Client: The target is a DUF4404 domain-containing protein from Roseimaritima, possibly a single domain of it.

Target sequence: MTNERLNALLTALHAELESAETLDEQQAAQLKQTLDELKEKLPEEEAESGLVSRLRESAQQFEETHPQLTHTIGSLADALAQIGI

Starting antibody Fv: VH: QVQLPESGPRLVKPSETLSLTCSVSGESISNSSFGWTWIRQHPGKGLEWIGNIQYDGSTNYSPSLKTRLTISIDTSKNQFYLRLNSATAADTAVYYCARDVLLQLKGGTIVIDIDVWGQGTTVTVSS VL: DIVMTQSPLSLPVTPGEPASISCRSSQSLRYSIALSLLDWYLQKPGQSPQLLIYLGSFRDSGVPDRFSGSGSGTYFTLKISRVEAEDVGVYYCMQSYQLPLTFGQGTKVEIK

Predicted complex (target, then binder):
């Protein structure tokens, strides 16, 4: 995979997190799994990048605005914190 | 600056084997970011995916062709190949080699897109 | 196999005006919650196809910003905001959600 395609994938995931009003438990689990797998493809230099920080921030904002859904399916922010922080 | 010229015979007799070579320049065929694909276009028609071979030598074939189809790779020459046995007039087409951009996940490998295409070579199957 | 259906199949356009092409898949192309495995290609007269849009909406390097892709699930649209003479050719959508990779029938864009 090229870095351009990886950045596009992460951007698409970020946009989905920002636009989602609700996620069911299965959707949130799929999102968490996808984020974990894409994190493993990031170069170490880009793991500290603004893109990873934006993803983490977006996941936290989603959790703050959807506390009942997030409580049911676990924390997206916890999955993102495992990106090598 | 990646280039993918196709080469091989332009005329193939019915029942013989259609064989094509793609010579890759500007990129290593062993790069795990990419797969290598054959696509054809019949006269006046759209595009048909034939199959691919990935950096690790694994292959995927179109179900309609797989009983006659072999795709192989030679990393020392930076080339990959198409062989289609028992050619018929229905195999007359423009043949393209192309590069797949791959995403490797634990559940499998995904093709994201086909970002570089060869110029195409016309193969006619006729007596 | 996933069937990709394009509309229209022929699209005469006047330079400077917008154009829109749709692509419908026989099943969802969402790999996960956010990924649409749908591309758009242009084949100009006498040339091989070239990638325009990947992942539903991302322009490949060097593609002008008058091209945009949108949609999700089973319905996708390619738009050209202001058609230029160099935009003529056949446009194909392609799904990479599952093998075999399959293309739409093509939409021929030509100047009227």
């Amino acid at each position: 995979m090229t870095n351009e395609r990886l950045n596009a994938l992460l951007t698409a995931l970020h946009a989905e997190l920002e636009s989602a009003e609700t996620l069911d438990e299965q959707q949130a689990a799929q999102l968490k799994q996808t984020l974990d797998e894409l994190k493993e493809k990031l170069p170490e230099e880009e793991a500290e990048s603004g893109l990873v920080s934006r993803l983490r921030e977006s996941a936290q904002q989603f959790e703050e605005t959807h506390p009942q859904l997030t409580h049911t399916i676990g924390s997206l922010a916890d999955a993102l914190a495992q990106i090598g922080i | 600056q990646v280039q993918l010229p196709e080469s091989g015979p332009r005329l193939v007799k019915p029942s013989e084997t259609l064989s094509l070579t793609c010579s890759v320049s500007g990129e290593s065929i062993s790069n795990s970011s990419f797969g290598w694909t054959w696509i054809r276009q019949h006269p006046g028609k759209g595009l048909e995916w034939i199959g691919n071979i990935q950096y690790d030598g694994s292959t995927n074939y179109s179900p309609s062709l797989k009983t006659r189809l072999t795709i192989s790779i030679d990393t020392s020459k930076n080339q990959f190949y198409l062989r289609l046995n028992s050619a018929t007039a229905a195999d007359t087409a423009v043949y393209y080699c192309a590069r797949d951009v791959l995403l490797q996940l634990k559940g499998g490998t995904i093709v994201i897109d086909i970002d570089v295409w060869g110029q195409g070579t016309t193969v006619t199957v006729s007596s | 196999d996933i069937v990709m259906t394009q509309s229209p199949l022929s699209l005469p356009v006047t330079p400077g005006e917008p154009a829109s092409i749709s692509c419908r898949s026989s099943q969802s192309l969402r790999y996960s919650i956010a990924l649409s495995l749908l591309d758009w290609y242009l084949q100009k007269p006498g040339q091989s196809p070239q990638l325009l849009i990947y992942l539903g909406s991302f322009r490949d390097s060097g593609v002008p910003d008058r091209f945009s892709g949108s949609g999700s699930g089973t319905y996708f649209t390619l738009k050209i905001s202001r058609v230029e003479a160099e935009d003529v050719g056949v446009y194909y959508c392609m799904q990479s959600y599952q093998l075999p990779l399959t293309f739409g029938q093509g939409t021929k864009v030509e100047i009227k």

Consultant: All structures and binding effects discussed here are computed predictions rather than laboratory measurements.

Client: The first trial is H:S33L, with each chain numbered sequentially, H: and L: marking the heavy and light chains, and target residues unprefixed. What happens?

Consultant: This CDR-H1 serine rests against M1 and hydrogen-bonds to its backbone. With leucine, predicted binding is essentially unchanged. Leucine still touches M1 but lacks the hydrogen bond, so nonpolar contact may roughly offset the loss. The starting design remains the parent sequence, the one each trial builds on.

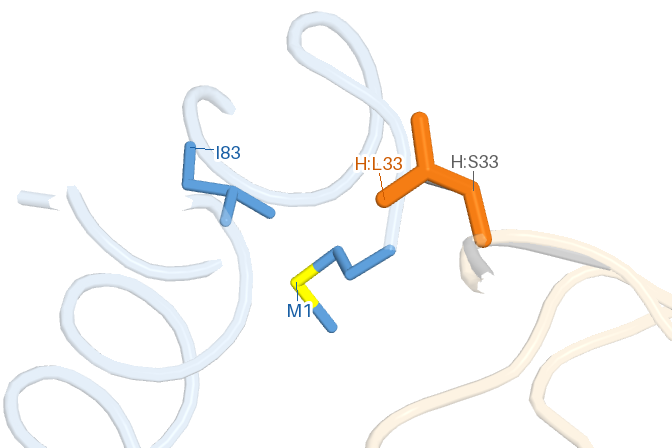
H:S33L near M1 and I83, with the old side chain gray, the new one orange and target residues blue. These views use one predicted model apiece and draw its polar contacts as dashes; the text counts only contacts that most of the models share.

Client: What about L:S32A/L:A34G, in CDR-L1?

Consultant: L:S32 only grazes T34, while L:A34 lies against A12, L13 and E16. The pair ranks lower and is dropped, with no reliable pose to inspect. Glycine may remove useful packing and loosen the loop, but the two effects cannot be separated.

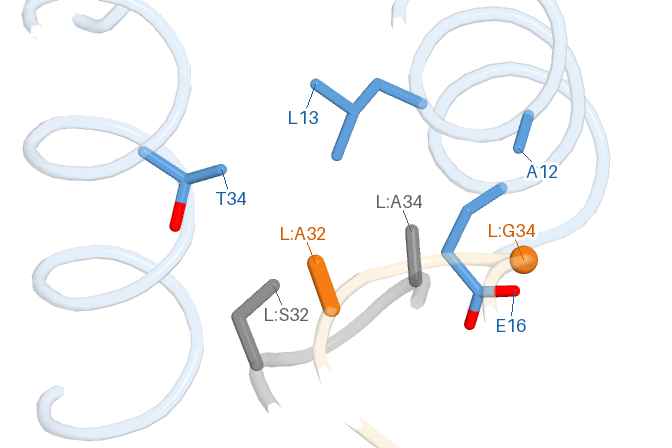
L:S32A/L:A34G overlaid on the parent pose, beside A12, L13, E16 and T34.

Client: How does H:L102Y fare?

Consultant: This CDR-H3 leucine makes a backbone-to-backbone hydrogen bond with M1. Predicted binding is greatly improved, and the mutation enters the parent sequence. Tyrosine keeps that bond and adds one from its backbone to Q82. H:V101 gains contact with M1 and T2, while H:S33 loses its packing against M1. Since the new bond uses the backbone, the ring probably helps indirectly, by changing how the loop sits.

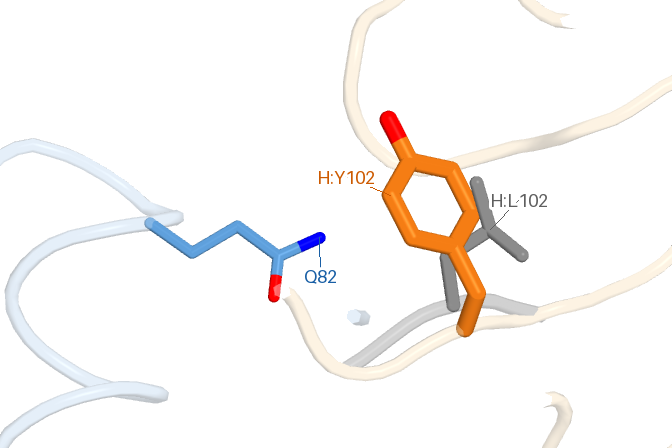
H:L102Y beside Q82, with the old binder overlaid on the new pose.

Client: And H:D115L, further along CDR-H3?

Consultant: The aspartate just brushes R5. The variant is far less likely to bind, by the model, and is discarded. No dependable pose emerges. So faint a contact hardly explains the result, though a negative charge near R5 may matter, or the aspartate may support the base of the loop.

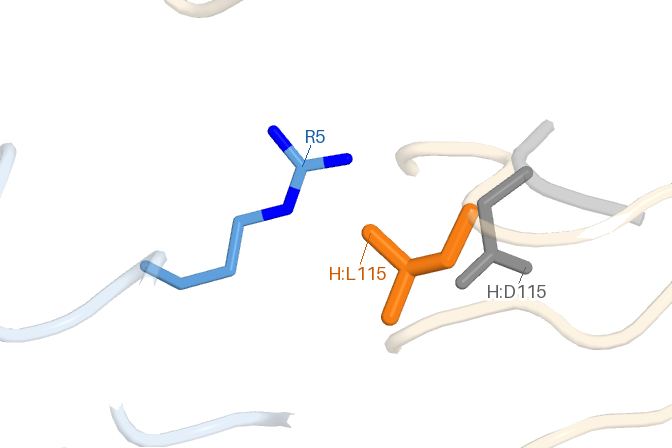
H:D115L next to target residue R5.

Client: What does H:Q104L do?

Consultant: In the current parent, this CDR-H3 glutamine leans on Q82 and hydrogen-bonds to it through its own backbone. The modelled interaction gets stronger, and leucine is carried forward. Both contacts persist. A backbone bond needs no side-chain amide, and leucine may pack just as well while being cheaper to withdraw from water.

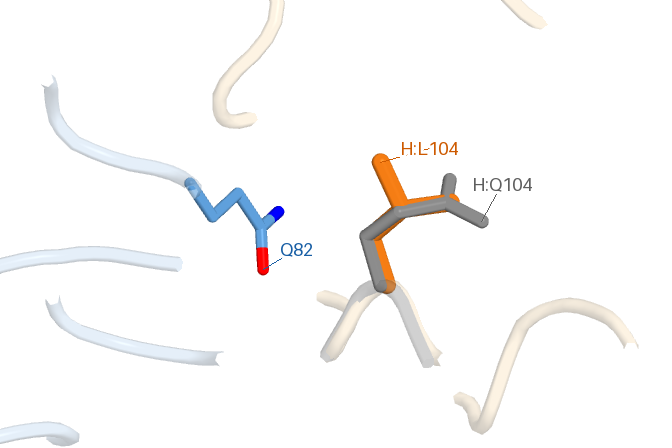
H:Q104L alongside target residue Q82.

Client: Suppose the mutations are H:L103F/H:L104Y?

Consultant: H:L103 touches M1 and A79, and H:L104 has those two contacts with Q82. The pair is predicted to destabilize the complex severely, so both leucines stay. Tyrosine preserves the Q82 contacts, and phenylalanine reaches T2, R5, L6, L9 and A79. However, H:S33 loses its hydrogen bonds to M1, and H:F34 leaves T2. The added bulk may pry CDR-H1 away from the target's N-terminus.

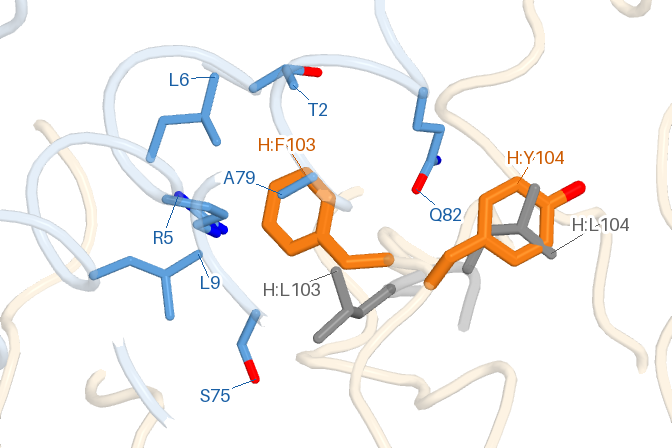
H:L103F/H:L104Y among T2, R5, L6, L9, A79 and Q82.

Client: What comes of H:D113Y/L:Y54H?

Consultant: H:D113, in CDR-H3, forms a salt bridge with R5, and the framework residue L:Y54 sits against R5 and A8. This variant ranks far lower and is set aside. Its placement on the target is uncertain. Removing a charged partner of R5 is a plausible cause, but either mutation could be responsible.

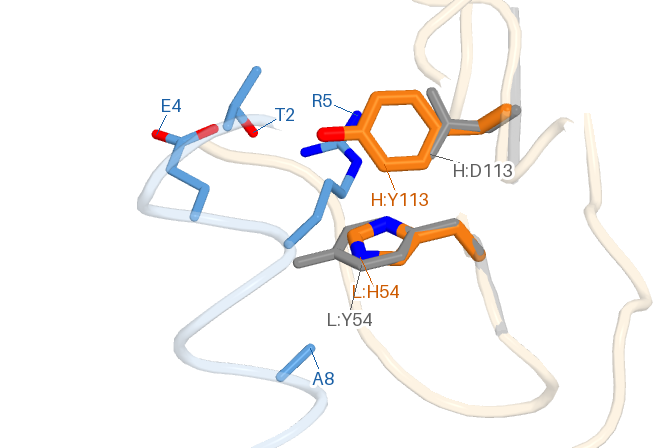
H:D113Y/L:Y54H overlaid on the parent pose, near T2, E4, R5 and A8.

Client: How about H:Y102W?

Consultant: The tyrosine's backbone hydrogen-bonds to M1 and Q82. Predicted binding is sharply reduced, so tyrosine stays. Tryptophan retains both bonds and packs against Q82 itself, while H:L104 loses that packing. The larger ring may crowd out its neighbor, suggesting that this position suits tyrosine's shape rather than bulk in general.

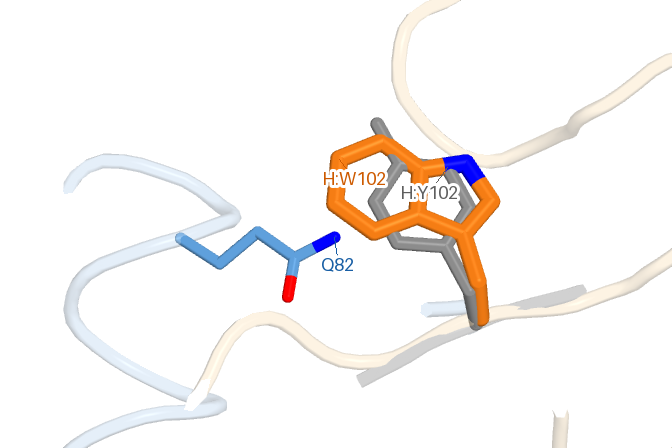
H:Y102W shown with target residue Q82.

Client: Back in CDR-L1, what is the effect of L:I33F?

Consultant: The isoleucine contacts both E16 and Q68. The modelled interaction gets much weaker, and the parent sequence stands. Phenylalanine keeps only E16. A flat ring may fit between these two helical residues less well than a compact, branched side chain.

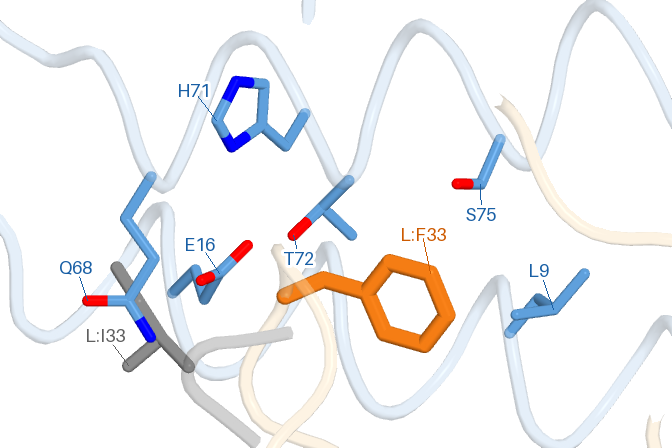
L:I33F near E16, Q68, H71 and T72, with the old binder overlaid on the new pose.

Client: And L:Y54Q on its own?

Consultant: It replaces the tyrosine lying against R5 and A8. By the model, the variant is much less likely to bind, and it is not kept. Its contacts cannot be assigned with confidence. Glutamine presumably cannot supply the broad aromatic face that suits packing against arginine.

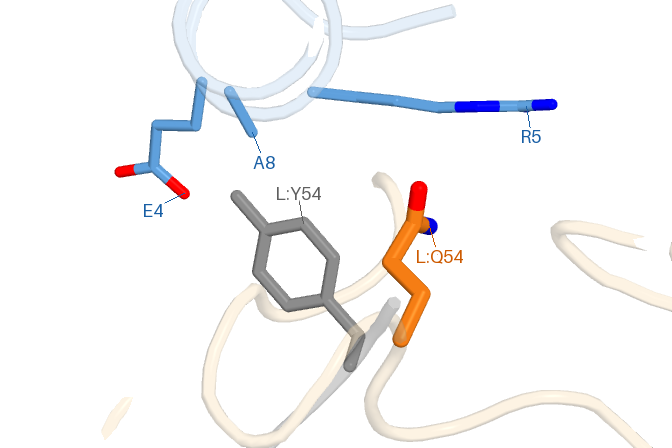
L:Y54Q beside E4, R5 and A8.

Client: What happens with L:L35F?

Consultant: This CDR-L1 leucine rests on A12. The variant ranks much lower, so leucine is retained. Phenylalanine touches L9 instead, and L:Y31 loses its packing against S75. The ring may shift the loop, disturbing its fit elsewhere on the target.

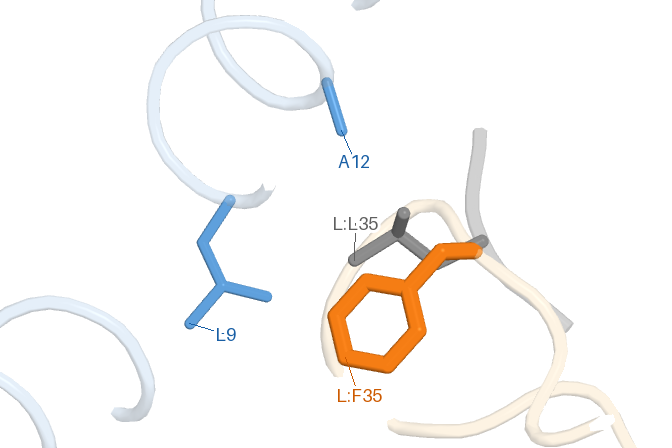
L:L35F with target residues L9 and A12.

Client: How does L:Y54L compare with the parent sequence?

Consultant: Again, the tyrosine starts out covering R5 and A8. Leucine is predicted to destabilize the complex greatly and is rejected. It reaches R5 but not A8, while H:V101 loses T2 and H:Y102 loses its backbone bond to M1. Hydrophobicity alone seems insufficient here, and the ring may help hold the target in line with CDR-H3.

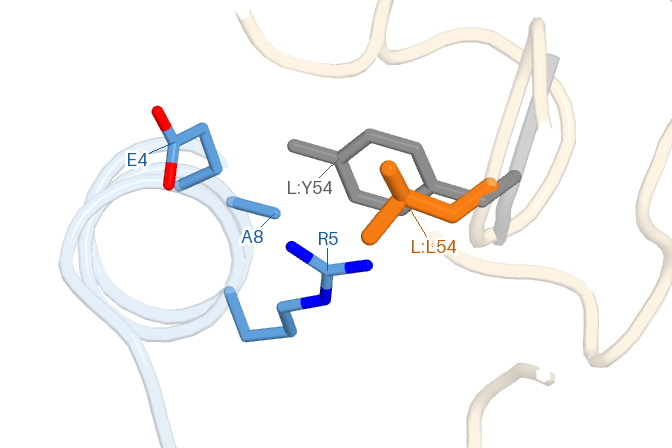
L:Y54L facing E4, R5 and A8.

Client: What about H:S33P?

Consultant: The serine now hydrogen-bonds to the backbone of M1 through both its own backbone and its side chain. Predicted binding is heavily reduced, and serine stays. There is no trustworthy pose, but proline lacks both a hydroxyl and a backbone NH, and it constrains the loop. That may explain the contrast with leucine, which keeps an ordinary backbone and is tolerated in the starting design.

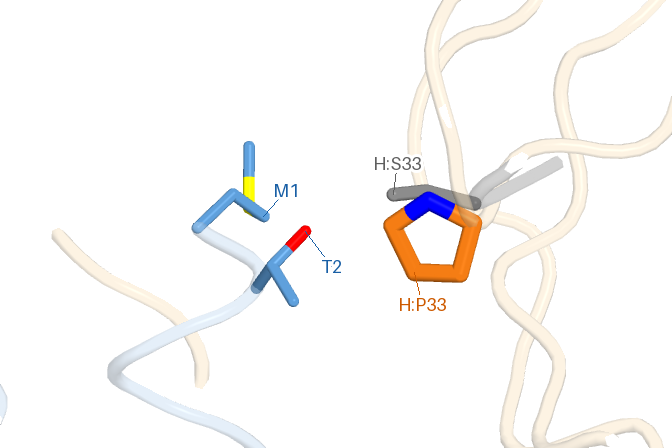
H:S33P next to M1 and T2.

Client: What does H:L105R do?

Consultant: This CDR-H3 leucine lies against D78. The mutation is predicted to stabilize the complex and joins the parent sequence. Arginine packs against S75 and D78, hydrogen-bonding to the first and forming a salt bridge with the second. The gain likely comes from giving an acidic, polar patch a complementary partner while preserving packing.

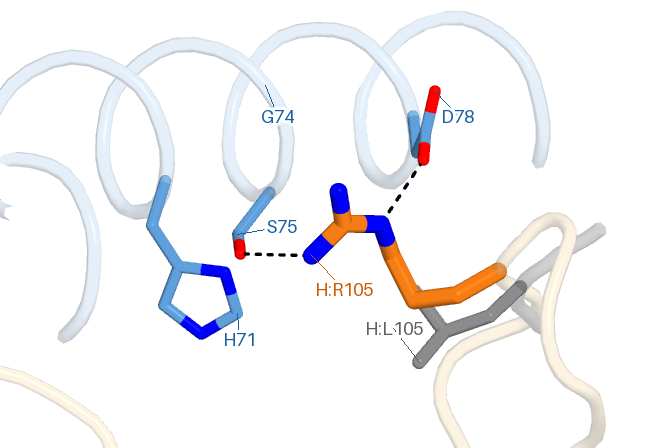
H:L105R among H71, G74, S75 and D78.

Client: And L:Y54Q in this new parent sequence?

Consultant: The tyrosine still contacts R5 and A8. Once more the modelled interaction gets far weaker, and tyrosine is kept. No reliable pose results, so the new salt bridge to D78 apparently cannot make up for the missing ring.

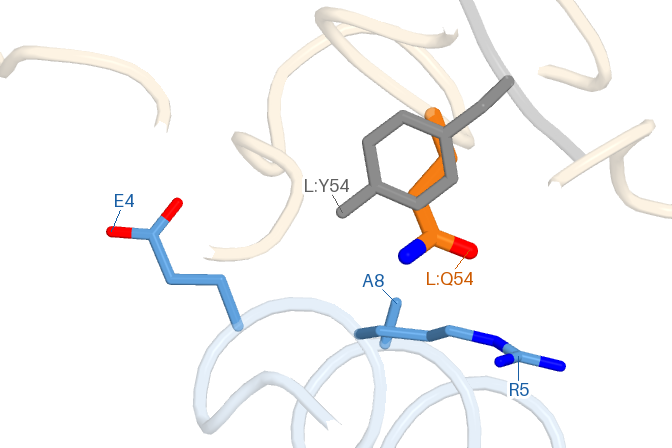
L:Y54Q shown with E4, R5 and A8.

Client: How does H:L103F/L:L55F turn out?

Consultant: H:L103 now touches M1, D78 and A79, while L:L55, in CDR-L2, only skims A8. The pair is less likely to bind, by the model, and is dropped. L:F55 settles against A8 and L:L35 gains L9, but H:F103 holds only M1, and H:Y102 loses its bond to Q82. Both trials containing H:L103F disturb hydrogen bonds nearby, which casts suspicion on it, although it is never tested alone.

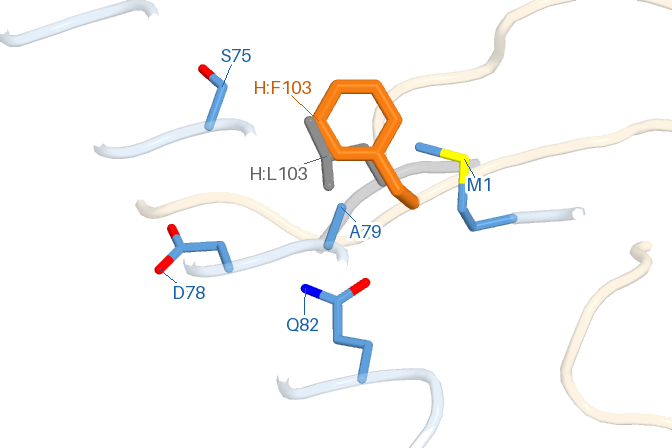
H:L103F near M1, D78, A79 and Q82.

Client: What is the result for L:A34L/L:D60L?

Consultant: L:A34 touches A12, and L:D60, in CDR-L2, forms a salt bridge with R5. Predicted binding is improved, and both mutations are kept. L:L34 spans A12 and A15, while L:L60 makes only glancing contact with E4 and R5. H:D115 now packs against R5 and forms a salt bridge with it, and L:Y54 gains a hydrogen bond to the backbone of E4. Fuller coverage of the alanines may help, as may removing a negative charge near E4, but neither mutation can be credited alone.

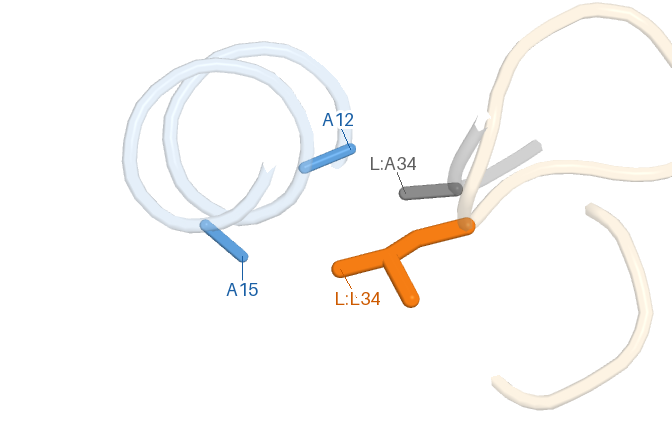
L:A34L beside A12 and A15.

Client: Which design is best overall?

Consultant: The one carrying H:L102Y/H:Q104L/H:L105R/L:A34L/L:D60L. It ranks far higher than the start, and its interface is predicted with confidence.

Final sequence: VH: QVQLPESGPRLVKPSETLSLTCSVSGESISNSSFGWTWIRQHPGKGLEWIGNIQYDGSTNYSPSLKTRLTISIDTSKNQFYLRLNSATAADTAVYYCARDVYLLRKGGTIVIDIDVWGQGTTVTVSS VL: DIVMTQSPLSLPVTPGEPASISCRSSQSLRYSILLSLLDWYLQKPGQSPQLLIYLGSFRLSGVPDRFSGSGSGTYFTLKISRVEAEDVGVYYCMQSYQLPLTFGQGTKVEIK

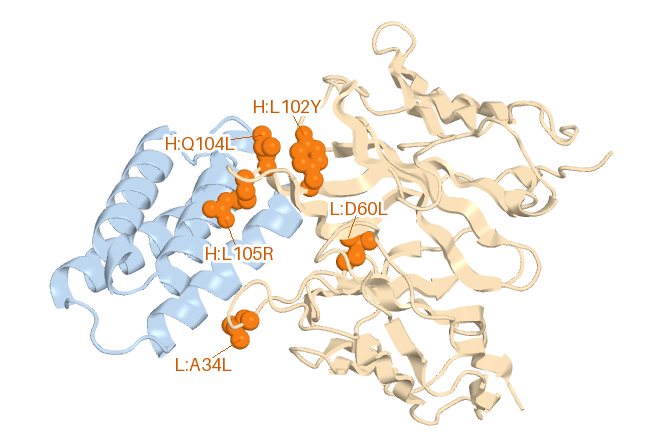
The whole final complex, with the target pale blue, the binder pale orange and side chains that differ from the start as orange spheres.

Client: So what does this target want from a binder?

Consultant: The predictions favor a CDR-H3 that links the target's N-terminus to the helical stretch from S75 to Q82. That means tyrosine at H:102, leucines at H:103 and H:104, and arginine at H:105 facing D78, with H:S33 also holding the backbone of M1. Around R5, they favor aspartates at H:113 and H:115 and the aromatic ring of L:Y54. Along A12, A15 and E16, they favor aliphatic side chains at L:33, L:34 and L:35, though leucine at L:34 is supported only together with leucine at L:60.

They argue against replacing L:Y54, stripping the heavy-chain charges beside R5, or putting proline at H:33. They also disfavor tryptophan at H:102 and phenylalanine at L:33, L:35 and probably H:103, where the larger rings tend to cost contacts that the interface already has.